# Editing a minibinder against a PIN family toxin

The target is a putative toxin component of a toxin-antitoxin system, a PIN family protein from Thermoactinomyces. The site is a surface of helices and loops, and the binder has 65 residues.

Target sequence: MPTDETLRIMIDSNVIISAVMGTKGAPGKLIKEVIQRGDHLLICPFILDEVRKVLTNRFQKSPHLQLIWERLSFFLPFDVLSHPTEEEISLLDIPPIRDENDLMILSTAIYHNVHVFVTGDKDYHTPEIKKKLNVMNPSEFYSLYILDRSLIRKAT

Starting binder: QHSSNSSNPDDDDGDDEEEEIQFFIALIEFAISILKSLLERNPADAEYIRKMIRELEKILKALKQ

All structures and binding effects here are computed, so they may be mistaken. Edits are always to the binder, and each design is compared with the reference, the best design so far. The first reference is the starting binder, which the model cannot place confidently on the target.

## 1. What does F24I do?

F24I leaves predicted binding unchanged. A branched side chain replaces an aromatic ring in the binder's first helix, but the placement stays uncertain, and the edit is dropped.

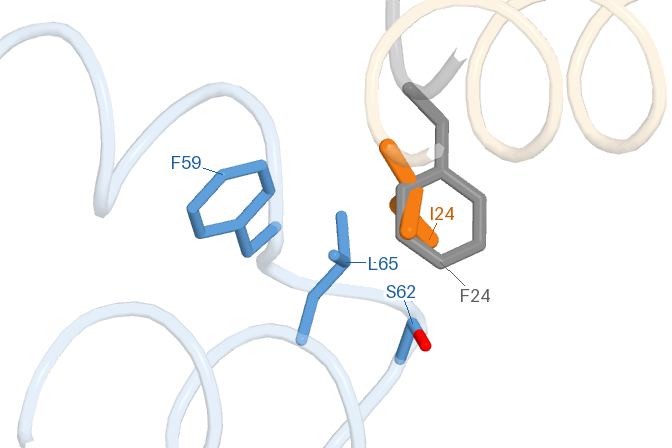
F24I beside target F59, S62 and L65, with the old side chain gray, the new one orange and target residues blue. The close-ups each come from a single predicted structure, whose polar contacts are dashed; the text follows the consensus of the predictions, so the two can differ.

## 2. How does D13W fare?

With D13W, the binder is about as likely to bind, by the model. Trading a negative charge for a large ring early in the first helix yields no dependable pose.

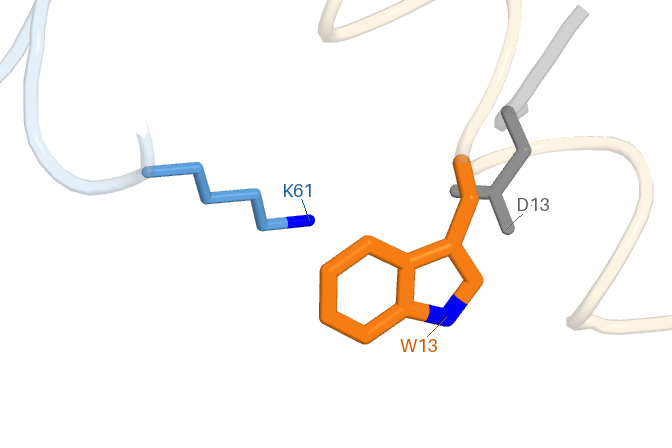
D13W near target K61, with the old binder overlaid on the new pose.

## 3. Does L38F matter?

L38F brings no predicted gain or loss. The side chain, late in the first helix, grows larger and aromatic, yet the binder's position remains unsettled.

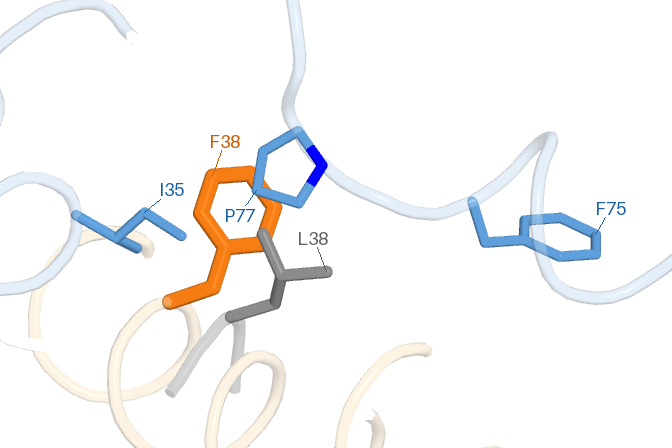
L38F with target I35, F75 and P77.

## 4. What comes of F23M?

Predicted binding is unchanged by F23M. Methionine is a more flexible hydrophobic residue, but neither version has contacts reliable enough to interpret.

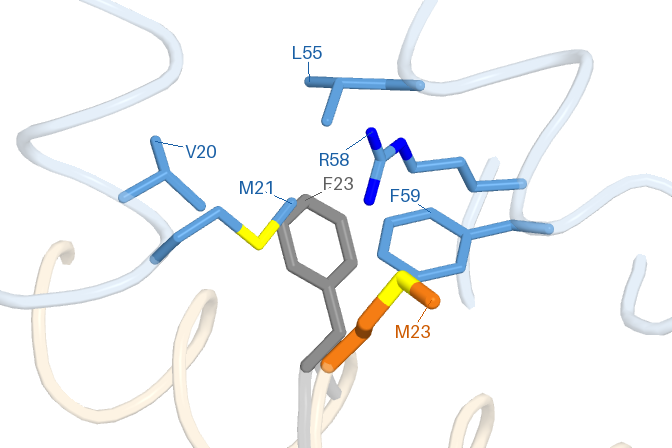
F23M with target V20, M21, L55, R58 and F59.

## 5. What about F23Y?

F23Y also leaves predicted binding about level. Adding a hydroxyl to the ring does not resolve where the binder sits.

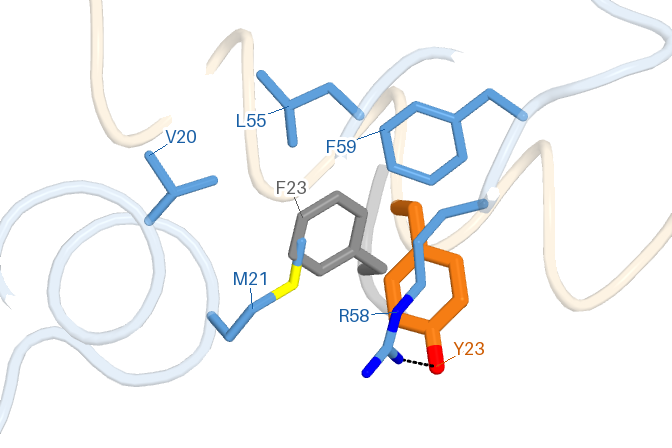
F23Y beside target V20, M21, L55, R58 and F59.

## 6. How does F23I compare?

F23I makes no real difference to predicted binding, so the starting binder remains the reference. Without a reliable pose, these ties say little about what position 23 prefers.

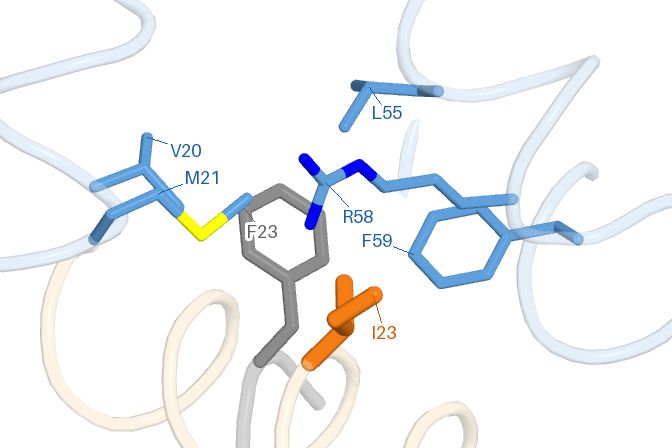
F23I near target V20, M21, L55, R58 and F59.

## 7. What does S37L change?

S37L makes predicted binding stronger and is carried forward. The binder now takes a definite position, with L37 on its first helix resting against target K32. Lysine has a hydrocarbon stem beneath its charged tip, which leucine can probably cover better than a small, polar serine.

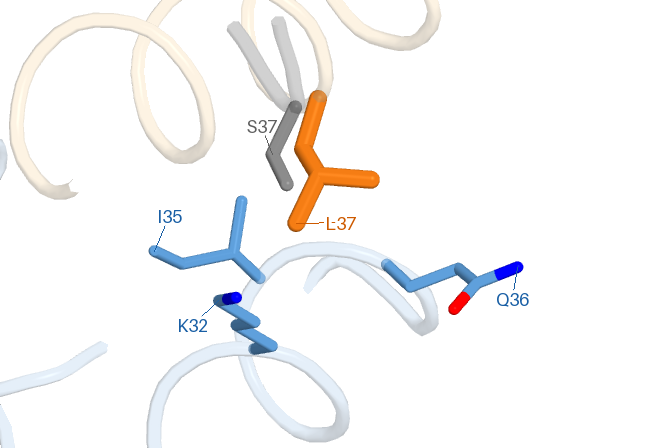
S37L with target K32, I35 and Q36.

## 8. What follows from L37N?

L37N causes a large predicted loss, so leucine stays. Where L37 touches target K32, asparagine leaves the whole pose in doubt. The two are similar in size, which suggests that leucine's nonpolar character is what counts.

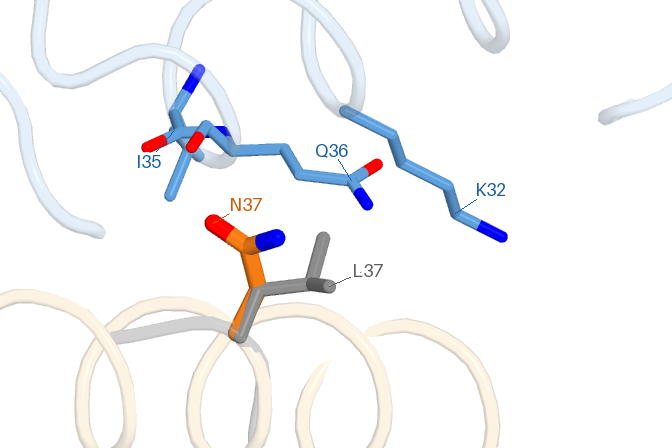
L37N near target K32, I35 and Q36, with the variant overlaid on the earlier design's pose.

## 9. What do F24M and M52K do?

F24M/M52K improves predicted binding and becomes the reference. M24 meets the same hydrophobic target residues as the old ring: F59, L65, I68 and W69. On the second helix, K52 keeps methionine's contact with target F75.

Elsewhere, binder L27 reaches target L72 and binder L56 reaches F75. The helices may be settling more snugly, though neither edit can be credited alone.

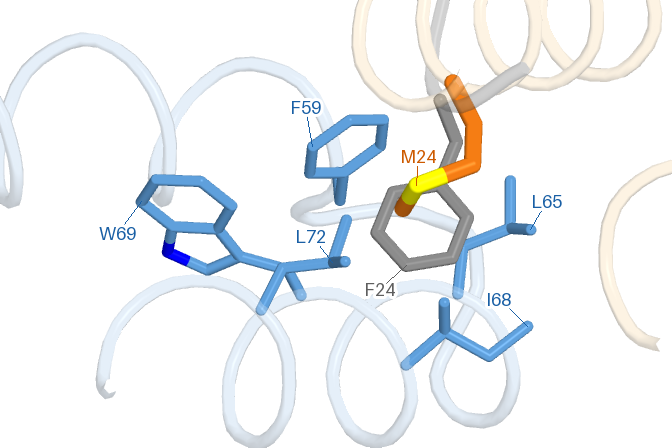
F24M with target F59, L65, I68, W69 and L72.

## 10. How do L37W and R41S fare?

L37W/R41S is far less likely to bind, by the model, and is discarded. In the reference, L37 lies against target K32 and Q36, and R41 against Q36. Afterward, there is no trustworthy pose. Tryptophan may be too bulky, serine too short, or both.

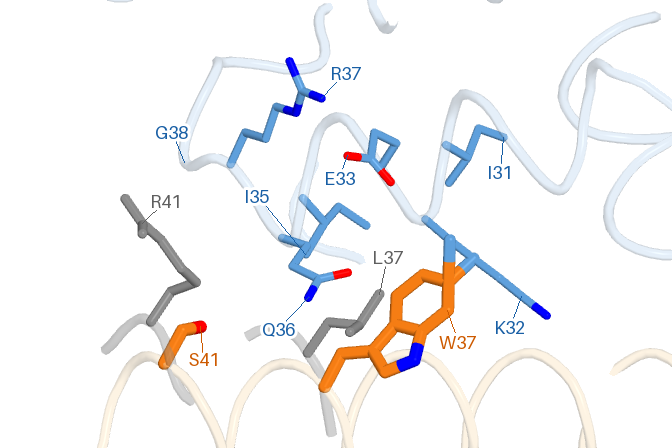
L37W/R41S near target K32, I35, Q36 and R37.

## 11. What is the effect of R41V?

Predicted binding is weaker with R41V, so arginine stays. R41 leans on target Q36, whereas the shorter valine only grazes I35 and Q36.

The effects spread along the helix. Binder D16 loses its salt bridge to target K61, and M24 and L27 lose target W69, although new contacts form with target I68 and L76. Arginine's reach may help hold the helix in place.

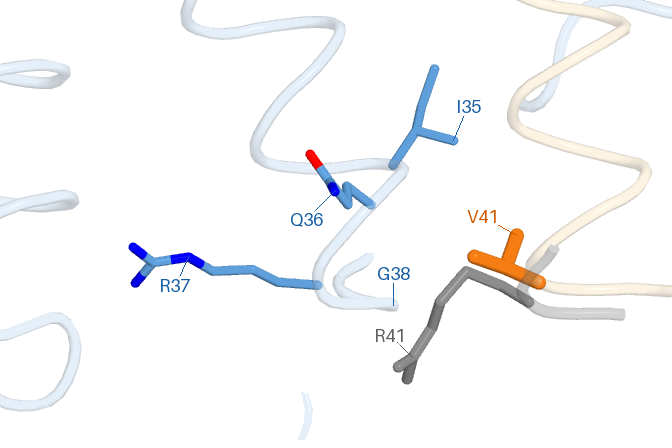
R41V with target I35, Q36, R37 and G38.

## 12. Does A26E matter?

A26E gives a predicted gain and is kept. On the first helix, alanine just brushes target V20, and glutamate just brushes T23. Binder F30 shifts from target I31 to G28, while binder E20 loses a hydrogen bond to target S62. These contacts offer no clear reason for the gain.

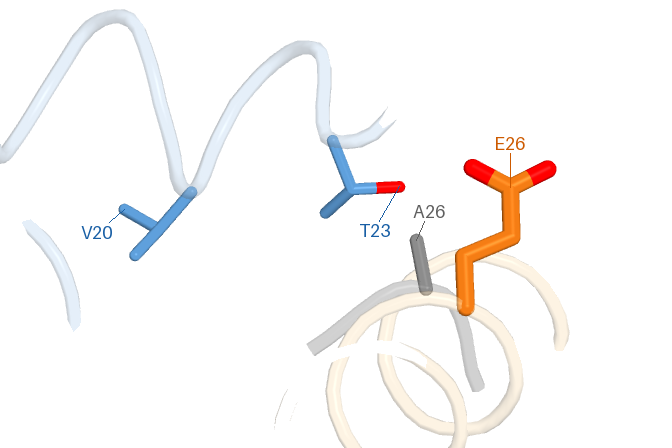
A26E beside target V20 and T23.

## 13. What comes of I34L and I59L?

I34L/I59L strengthens predicted binding, and both edits carry forward. L34 keeps isoleucine's contacts with target I35 and P77 and adds I31 and K32, perhaps because leucine branches farther from the backbone. Position 59, on the second helix, still meets target I68.

Binder E20 regains its hydrogen bond to target S62, and binder R41 touches target Q36 and bonds to the backbone of R37. Binder S33 loses a hydrogen bond to target K32. How the two edits share the gain is unknown.

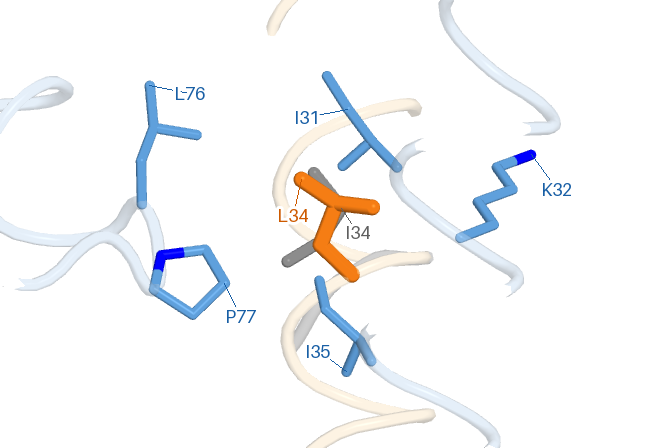
I34L with target I31, K32, I35, L76 and P77.

## 14. What about F23E and I28F?

F23E/I28F reduces predicted binding and is set aside. F23 nestles among target V20, M21, L55, R58 and F59. Glutamate forms a salt bridge with R58 but otherwise keeps only F59, while position 28 moves from target L72 to I68.

Binder L37 also loses target I35 and Q36, and binder R41 loses its backbone hydrogen bond. The salt bridge may not repay the lost hydrophobic cover, though I28F could also be responsible.

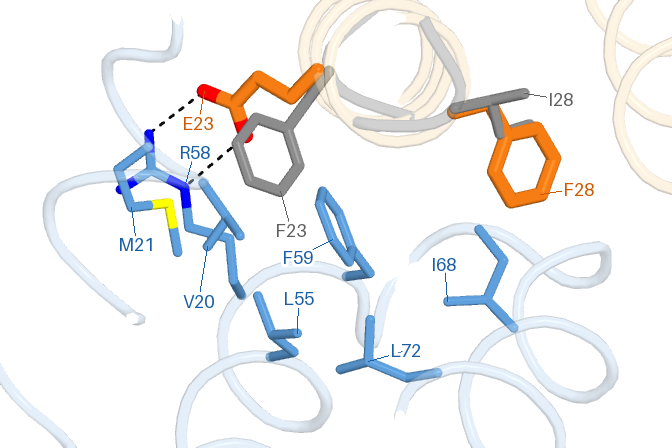
F23E/I28F with target V20, M21, L55, R58, F59, I68 and L72.

## 15. What do I21F and F30A change?

Predicted binding is much weaker with I21F/F30A, and neither edit is kept. I21 sits against target L65, which phenylalanine only skims. F30 spans target A19, V20, T23, G28 and K32, while alanine holds no lasting contact. Binder R41 again loses its backbone bond. Removing the broad ring is a plausible cause, but this design does not isolate it.

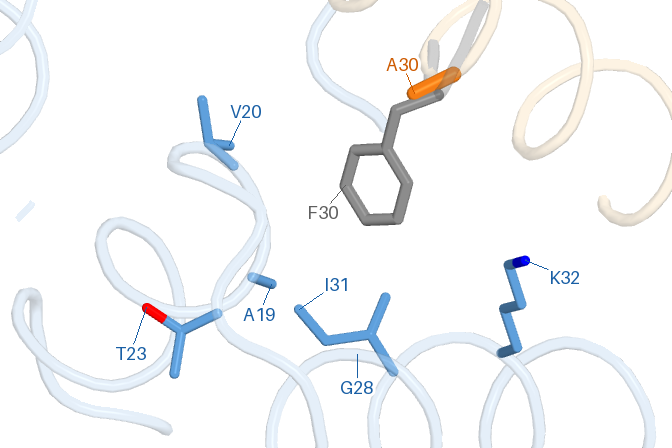
F30A with target A19, V20, T23, G28, I31 and K32.

## 16. How do L27K and R41Q compare?

L27K/R41Q brings a large predicted loss, and the reference stands. L27 fits among target V20, F59, W69 and L72. Lysine keeps V20 and W69 and hydrogen bonds to the V20 backbone, but gives up F59 and L72. Q41 retains target Q36 and G38, moving its backbone bond from target R37 to Q36.

Binder F23 also loses target L55, and binder F30 loses V20. Burying a charge in this oily patch is probably costly, though glutamine may contribute.

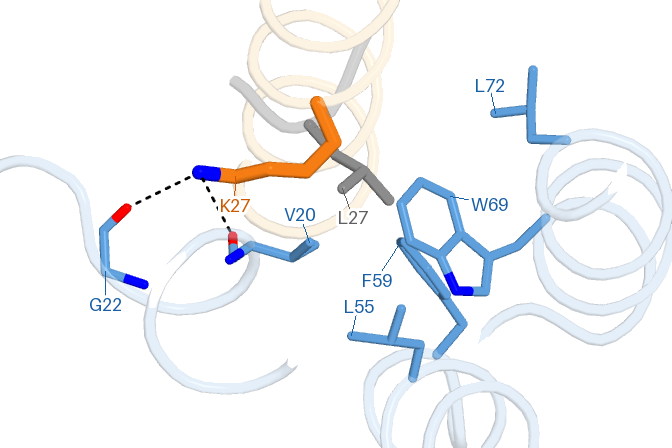
L27K with target V20, G22, L55, F59, W69 and L72.

## 17. What follows from A31I and S33E?

A31I/S33E is more likely to bind, by the model, and is adopted. Alanine scarcely reaches target L76, whereas isoleucine presses against both F75 and L76. Serine only brushes target K32, while glutamate lies along it and forms a salt bridge. Binder M24 also gains target L72. Both filling the hydrophobic gap and pairing the charges could help.

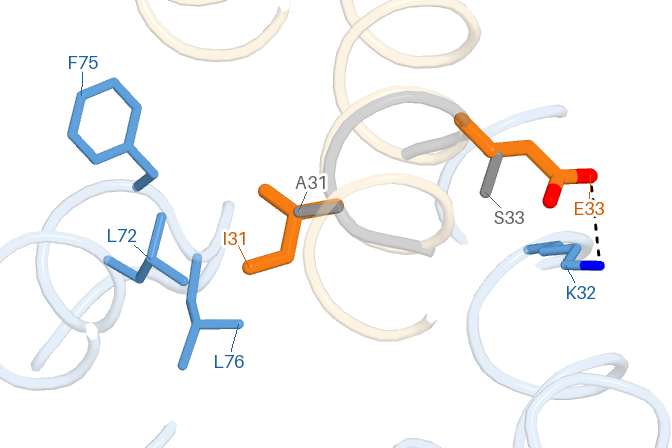
A31I/S33E with target K32, L72, F75 and L76.

## What does this target want from a binder?

The best design is the last, carrying F24M/A26E/A31I/S33E/I34L/S37L/M52K/I59L. Its modelled interface is confident, and its predicted binding is far stronger than the starting binder's.

Final binder: QHSSNSSNPDDDDGDDEEEEIQFMIELIEFIIELLKLLLERNPADAEYIRKKIRELEKLLKALKQ

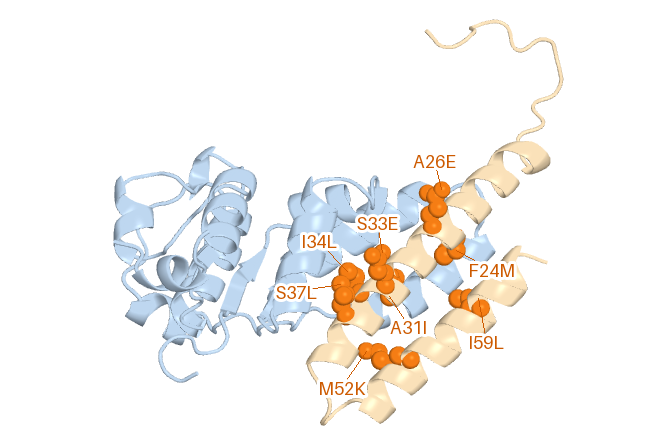
The final complex, with the target pale blue, the binder pale orange and side chains that differ from the start as orange spheres.

The predictions favor a long helix with a continuous hydrophobic face. Binder F23, M24 and L27 cover the patch around target F59, and F30 spreads over target V20 and G28. Binder I31 meets target F75 and L76, while L34 and L37 lie on target K32 and I35. Leucine at 37 has the clearest support from single edits. The second helix adds contacts with target F75 and I68.

At the edges, the predictions favor acidic residues facing the target's positive charges: binder D16 and E20 by K61, E19 by R58, and E33 by K32. Position 41 appears to need a long side chain, with arginine reaching the target backbone at R37.

They disfavor a small polar residue at 37 and valine at 41. Less certainly, since these edits come in pairs, they argue against a charge at 23 or 27, a small residue at 30 and tryptophan at 37.